The target was a DUF7661 domain-containing protein from Oxalobacteraceae.

Target sequence: MPAIKFNVFGRLVQVVHTAEGWRSYYPGADGKRRPASFIIPDFIEEDELVQYLGDLFHESASPGNPEVLRLD

Starting nanobody, numbered sequentially along the chain, as was the target: QVQLQESGGGLVQAGGSLRLTCALSERSSSLYAMGWFRQPPGKEREFVASLIVRTGRTHYTDSVKGRFTISRDNAENTLYLQMNSLKTEDTAVYYCAALFPREVDGILGVIYWGQGTQVTVSS

Modelled complex:
Amino acid sequence: MPAIKFNVFGRLVQVVHTAEGWRSYYPGADGKRRPASFIIPDFIEEDELVQYLGDLFHESASPGNPEVLRLD
Amino acid sequence: QVQLQESGGGLVQAGGSLRLTCALSERSSSLYAMGWFRQPPGKEREFVASLIVRTGRTHYTDSVKGRFTISRDNAENTLYLQMNSLKTEDTAVYYCAALFPREVDGILGVIYWGQGTQVTVSS
Repeated sequence: MPAIKFNVFGRLVQVVHTAEGWRSYYPGADGKRRPASFIIPDFIEEDELVQYLGDLFHESASPGNPEVLRLD
Repeated sequence: QVQLQESGGGLVQAGGSLRLTCALSERSSSLYAMGWFRQPPGKEREFVASLIVRTGRTHYTDSVKGRFTISRDNAENTLYLQMNSLKTEDTAVYYCAALFPREVDGILGVIYWGQGTQVTVSS
């Protein structure tokens, strides 16, 4: 259950696949992650996460942060 | 208001075929994905197939690979499930689902469900 990390238009997001589906988090500056209030349905496959997060947060795109990137 | 209407269910003998149809009430450019789920008698609803609207990419649960094909008619705003080589274990209520990346009640991401259509496969 390692977390998958994304840069979502400049905001860091972590996603974990669990037995109950996807769980999403925002990492805090204090090193703690906090649950996010957005939904990734369990039928979204891992290889679709970049595109889904892009559509979900499209209004956050800016010239300085124009896309969603998967990080390691 | 988004509504999904399934049709095409019924009674069929094992080895037979059915084609399910799901009509989405309004065209929307924000529709991200559509899919089919099923609920066998006495069991929880389970994933069957999905289709990503923008790319046409499809995904299937293992038990239906090679037998079921999900497709979408963009002009008709309609999702299909072609079910071939049906088995008695395919008996279930089949539900259409649509995923929108929109906010409802402060939560981003919402799934709309149809009412379901019964598929019964007899031996």

All structures and outcomes were computed by structure prediction, and none was measured in an assay.

The first variant put serine in place of the binder's Arg54, a CDR2 residue that formed a salt bridge with the target's Asp55. As long as this swap was included, the binder was predicted to underperform the running best, the starting design. The variant could not be reliably positioned on the target. Serine is short and uncharged, so losing the salt bridge probably contributed.

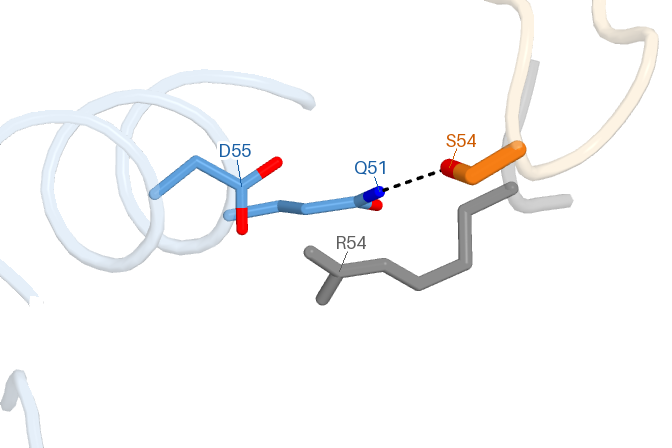
Serine in place of Arg54 near the target's Gln51 and Asp55, with the old side chain gray, the new one orange and target residues blue. Here and below, any dashes link polar atoms that lie close in one sampled model; the description keeps to bonds found in a majority of the models.

Leucine was tried in place of Ile52, which lay in CDR2 against the target's Glu48. With leucine on the binder, predicted binding fell below the running best. No dependable binding arrangement emerged, leaving it unclear why this similarly hydrophobic isomer fared worse.

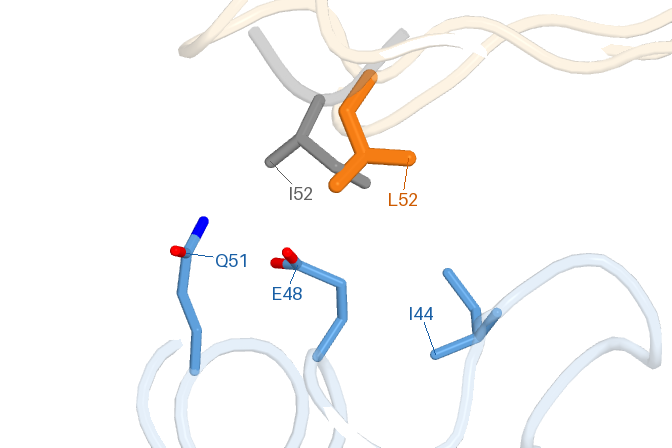
Leucine in place of Ile52, with the target's Ile44, Glu48 and Gln51.

Another variant had phenylalanine in place of Ile52, the same neighbor of the target's Glu48. When placed in the running best, it shifted predicted binding unfavorably. The complex was again uncertain, but a nonpolar ring alone appeared insufficient beside this acidic patch.

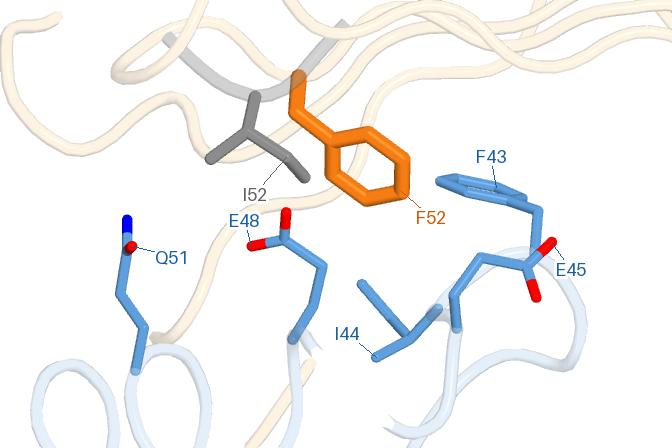
Phenylalanine in place of Ile52, with the target's Phe43, Ile44, Glu45, Glu48 and Gln51.

Asparagine in place of Ala33 (CDR1) was combined with lysine in place of Ile52 and aspartate in place of Pro101 (CDR3). On the target, Ala33 had grazed Phe43, Ile52 had touched Glu48, and Pro101 had rested against Asp55 and Leu56. With these swaps included, the binder was expected to underperform the running best. Its placement was unresolved. The new aspartate may have repelled the target's Asp55, although no swap could be blamed individually.

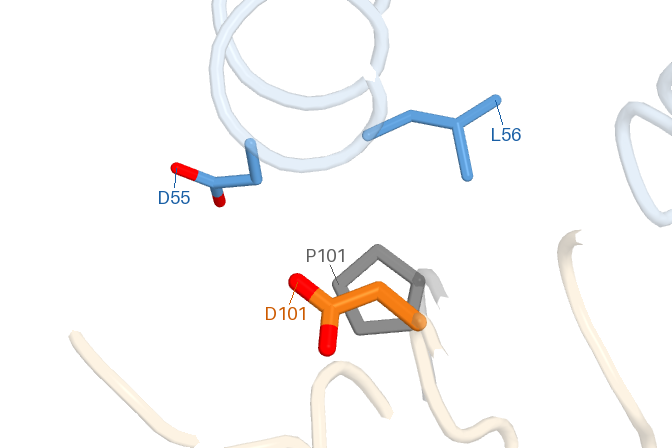
Aspartate in place of Pro101, with the target's Asp55 and Leu56.

Within CDR3, one variant carried serine in place of both Leu99 and Pro101, and arginine in place of Ile111. Leu99 had contacted the target's Pro41, Phe43, Ile44 and Tyr52, Pro101 its Asp55 and Leu56, and Ile111 its Pro41 and Phe43. Modelled binding went down against the running best. No trustworthy complex was obtained, plausibly because the swaps together set polar groups against a largely hydrophobic surface.

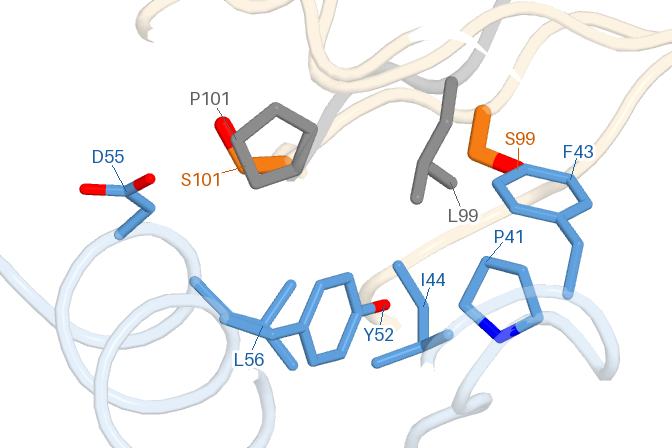
Serine in place of Leu99 and Pro101, with the target's Pro41, Phe43, Ile44, Tyr52, Asp55 and Leu56.

Tyrosine was tested in place of Gly109, a CDR3 residue in marginal contact with the target's Ile39, Tyr52 and Leu56. Placed in the running best, it moved predicted binding in an unfavorable direction. The binder's position was uncertain, and the ring may have been too bulky for the space.

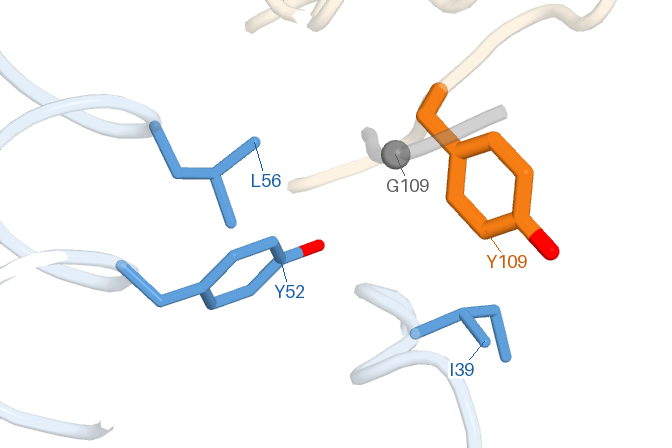
Tyrosine in place of Gly109, with the target's Ile39, Tyr52 and Leu56.

The next swap was tyrosine in place of Ile52, beside the target's Glu48. As long as it was included, the binder was predicted to outbind the running best by a wide margin, and it was carried forward. The tyrosine lay against the target's Glu45 and Glu48 and hydrogen-bonded to both the side chain and backbone of Glu45. The binder's Arg57 gained a salt bridge and His59 a hydrogen bond with that same glutamate, while Arg54 gained a hydrogen bond to the target's Gln51. Since phenylalanine had lowered predicted binding, the hydroxyl probably made the difference.

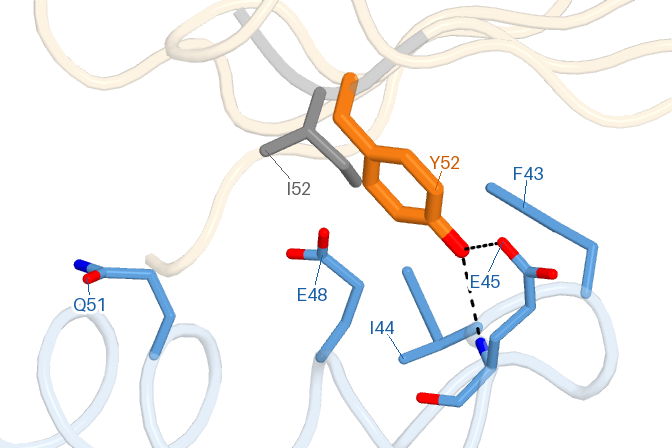
Tyrosine in place of Ile52, with the target's Phe43, Ile44, Glu45, Glu48 and Gln51.

Valine was then put in place of Ile111, which touched the target's Pro41. With valine on the binder, predicted binding stayed about level with the running best, and the swap was not kept. Valine preserved the Pro41 contact, although the binder's Ala33 lost touch with the target's Phe43. Isoleucine's extra carbon apparently mattered little.

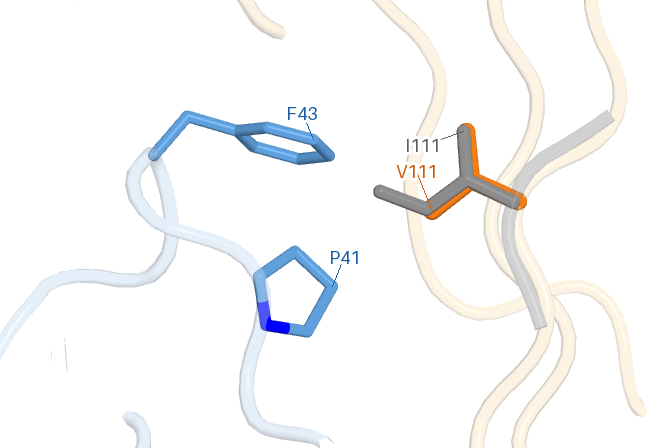
Valine in place of Ile111, with the target's Pro41 and Phe43.

Aspartate was tried in place of the binder's Tyr52, which hydrogen-bonded to the target's Glu45 and lay along Glu48. Introduced into the running best, it shifted predicted binding sharply for the worse. No reliable arrangement was found. The swap removed the ring and hydroxyl and probably added repulsion from the target's glutamates.

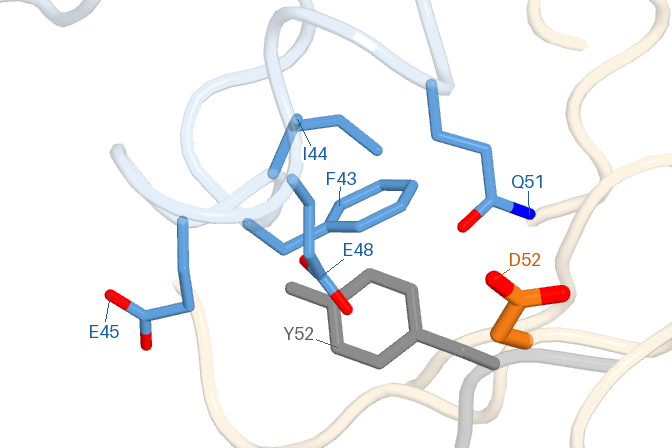
Aspartate in place of the binder's Tyr52, with the target's Phe43, Ile44, Glu45, Glu48 and Gln51.

A further variant had leucine in place of both the binder's Tyr52 and Pro101, with valine in place of Ile111. The old residues had contacted, respectively, the target's Glu45 and Glu48, its Asp55 and Leu56, and its Pro41. With this combination, the binder was expected to fall far short of the running best. Leu52 touched only Glu48, Leu101 added the target's Tyr52 to its neighbors, and Val111 stayed against Pro41. The binder's Tyr32 also exchanged hydrogen bonds with the target's Glu48 for one with Asp55. Losing the tyrosine's bonds to Glu45 was a likely cause, though not an isolated one.

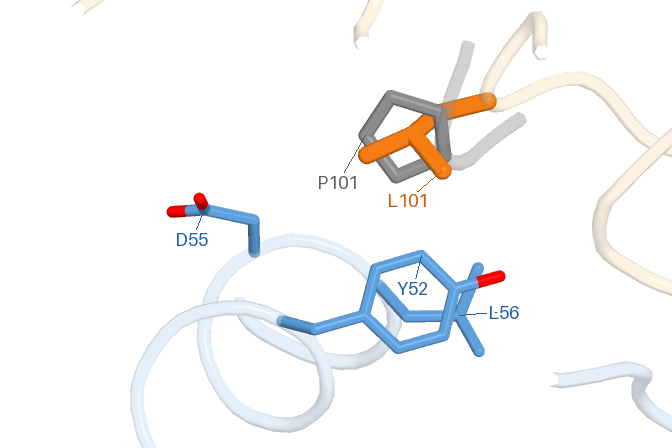
Leucine in place of Pro101, with the target's Tyr52, Asp55 and Leu56.

Tyrosine was next put in place of Ile107, a CDR3 residue resting on the target's Ile39. Predicted binding rose above the running best, and the swap was retained. The ring kept the Ile39 contact, and the binder's Phe47 and Tyr52 gained contacts with the target's Glu45 and Ile44, respectively. The binder's Tyr32 left the target's Glu48 and Gln51 and hydrogen-bonded to Asp55. That shift had also occurred in the preceding variant, so the contacts did not clearly explain the gain.

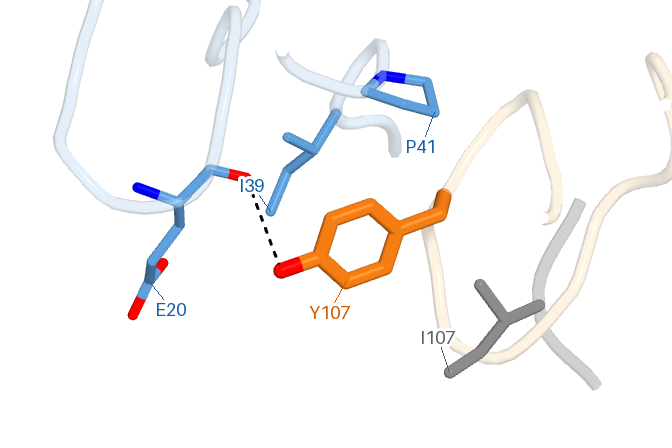
Tyrosine in place of Ile107, with the old binder laid onto the new pose and the target's Glu20, Ile39 and Pro41 drawn.

Proline was tried in place of Gly109, which now brushed the target's Pro41 and Tyr52. When placed in the running best, it produced a large unfavorable shift in predicted binding. Proline settled against the target's Ile39 and Pro41, but the binder's Tyr107 lost its contact with Ile39, Gly106 its backbone hydrogen bond to Ile39, and Leu99 its contact with the target's Tyr52. New target contacts, from Arg57 to Glu48 and from His59 to Asp47, did not compensate. Proline's rigid backbone may have fitted poorly with the loop as it then stood.

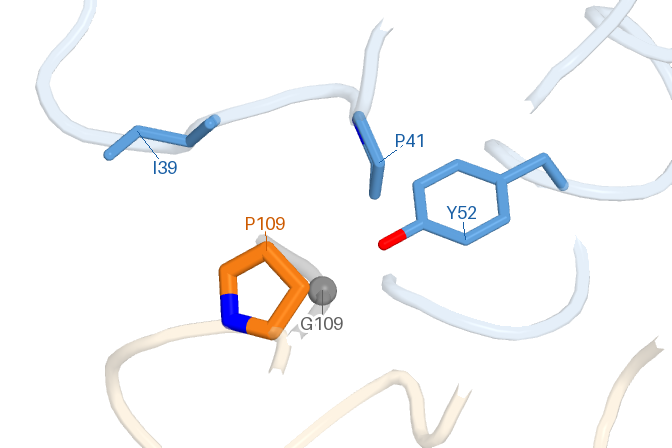
Proline in place of Gly109, with the target's Ile39, Pro41 and Tyr52.

Proline in place of Gly109 was then combined with leucine in place of Pro101 and valine in place of Ile111. On the target, Gly109 had skimmed Pro41 and Tyr52, Pro101 had touched Tyr52, and Ile111 had met Pro41 and Phe43. As long as all three were included, the binder was predicted to outbind the running best, and all were carried forward. Pro109 again met Ile39 and Pro41, Leu101 and Val111 made only light contact, and Tyr107 now reached the target's Leu56 and His58. The gain came although the binder's Gly106 and Leu99 lost the same contacts as before, and its Tyr52 lost the bond to the Glu45 backbone. Removing one proline may have let the loop accommodate another, but the benefit could be assigned only to the combination.

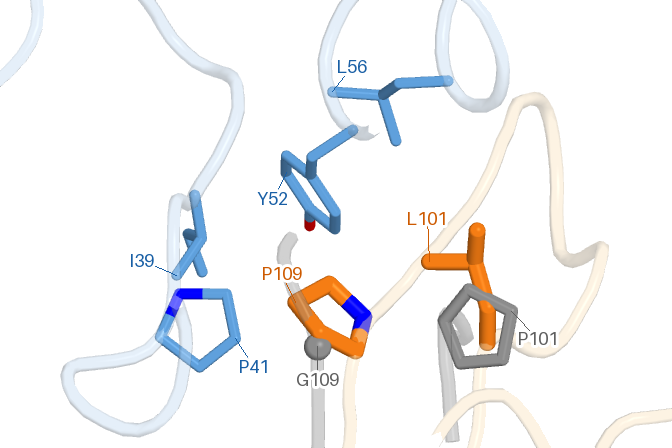
Proline in place of Gly109 and leucine in place of Pro101, with the target's Ile39, Pro41, Tyr52 and Leu56.

Glutamate in place of Ser50 and serine in place of Thr55, both in CDR2, accompanied isoleucine in place of Leu99. On the target, Ser50 had touched Phe43 and hydrogen-bonded to Glu45, Thr55 had grazed Gln51, and Leu99 had contacted Pro41, Phe43 and Ile44. Computed binding dropped far below the running best. The binder could not be placed with confidence. Repulsion between the new glutamate and the target's Glu45 was plausible, but was not tested separately.

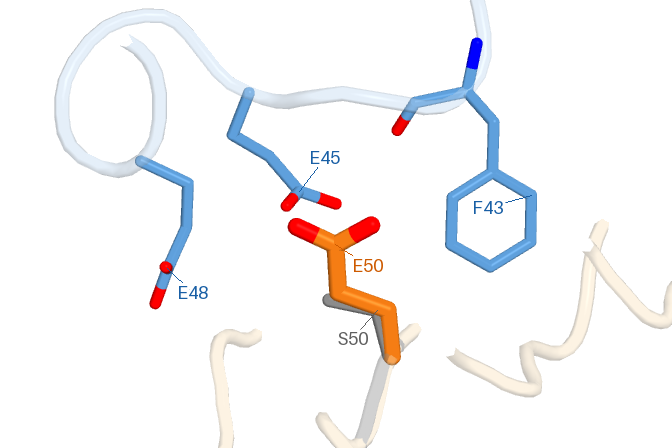
Glutamate in place of Ser50, with the variant laid onto the earlier design's pose and the target's Phe43, Glu45 and Glu48 drawn.

Histidine was put in place of Tyr32, a CDR1 residue that lay against the target's Tyr52 and Asp55 and hydrogen-bonded to the latter. In the running best, this swap shifted predicted binding strongly downward. Histidine kept the same partners and a hydrogen bond to Asp55, so the contacts left the decline unexplained.

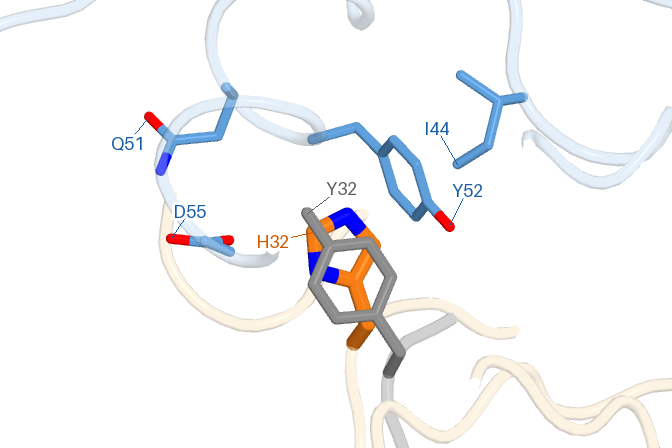
Histidine in place of Tyr32, with the target's Ile44, Gln51, Tyr52 and Asp55.

Phenylalanine was tested in place of Leu99, which sat among the target's Pro41, Phe43 and Ile44. With it included, the binder was expected to underperform the running best by a large margin. The ring kept those contacts and reached the target's Tyr52, but the binder's Ala97 lost contact with Phe43. The larger side chain may have crowded a site that leucine already filled well.

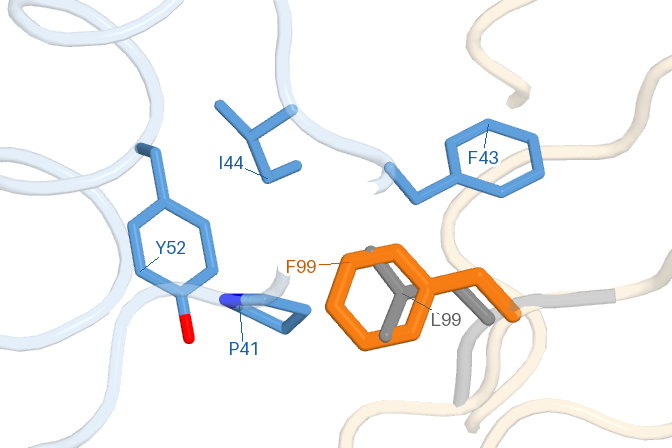
Phenylalanine in place of Leu99, with the target's Pro41, Phe43, Ile44 and Tyr52.

Another variant combined threonine in place of the binder's Tyr52, asparagine in place of Arg57 and phenylalanine in place of Leu101. The tyrosine had contacted the target's Ile44, Glu45 and Glu48, hydrogen-bonding to Glu45. Arg57 had formed a salt bridge with Glu48, and Leu101 had lightly touched the target's Tyr52 and Leu56. Predicted binding was far down on the running best. No credible complex emerged, perhaps because both the long tyrosine and the positive charge facing the glutamates were gone, though the individual effects were not separated.

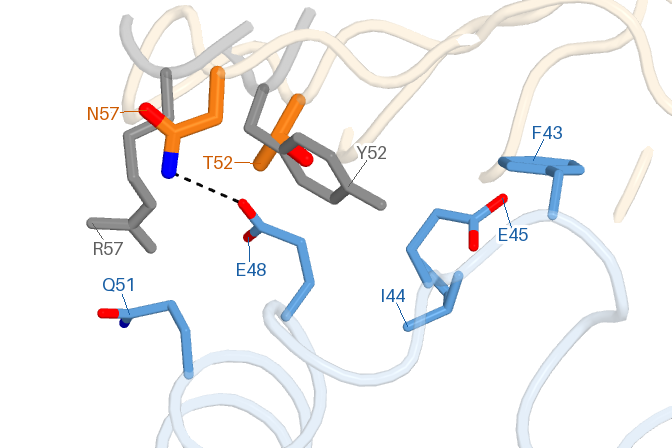
Threonine in place of the binder's Tyr52 and asparagine in place of Arg57, with the target's Phe43, Ile44, Glu45, Glu48 and Gln51.

The best design overall therefore carried Tyr52, Leu101, Tyr107, Pro109 and Val111. Its interface was modelled with confidence, and its predicted binding far exceeded that of the starting design.

Final sequence: QVQLQESGGGLVQAGGSLRLTCALSERSSSLYAMGWFRQPPGKEREFVASLYVRTGRTHYTDSVKGRFTISRDNAENTLYLQMNSLKTEDTAVYYCAALFLREVDGYLPVVYWGQGTQVTVSS

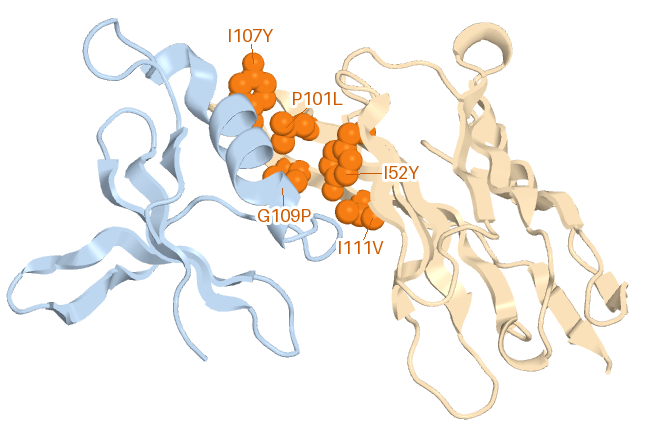
The final complex, with the target pale blue, the binder pale orange and side chains that differ from the start as orange spheres.

Against the target's acidic residues, the predictions favored hydrogen-bond donors and positive charge. The clearest preference was for tyrosine at binder position 52, bonding to Glu45 alongside Ser50. Arginine at 54 and tyrosine at 32 were preferred opposite Asp55, while the binder's Arg57 and His59 engaged Glu48. Against the target's hydrophobic Ile39, Pro41, Phe43 and Ile44, the predictions favored nonpolar side chains of fitting size: leucine over phenylalanine at binder position 99, and isoleucine or valine at 111. The binder's Ala33, Phe37 and Ala97 also bordered Phe43. Tyrosine was favored at 107, but proline at 109 only together with Leu101 and Val111. The predictions argued against acidic residues facing the target's carboxylates, polar replacements over its hydrophobic patch, bulky rings at binder positions 99 and 109, and giving up the tyrosine at 32 or 52.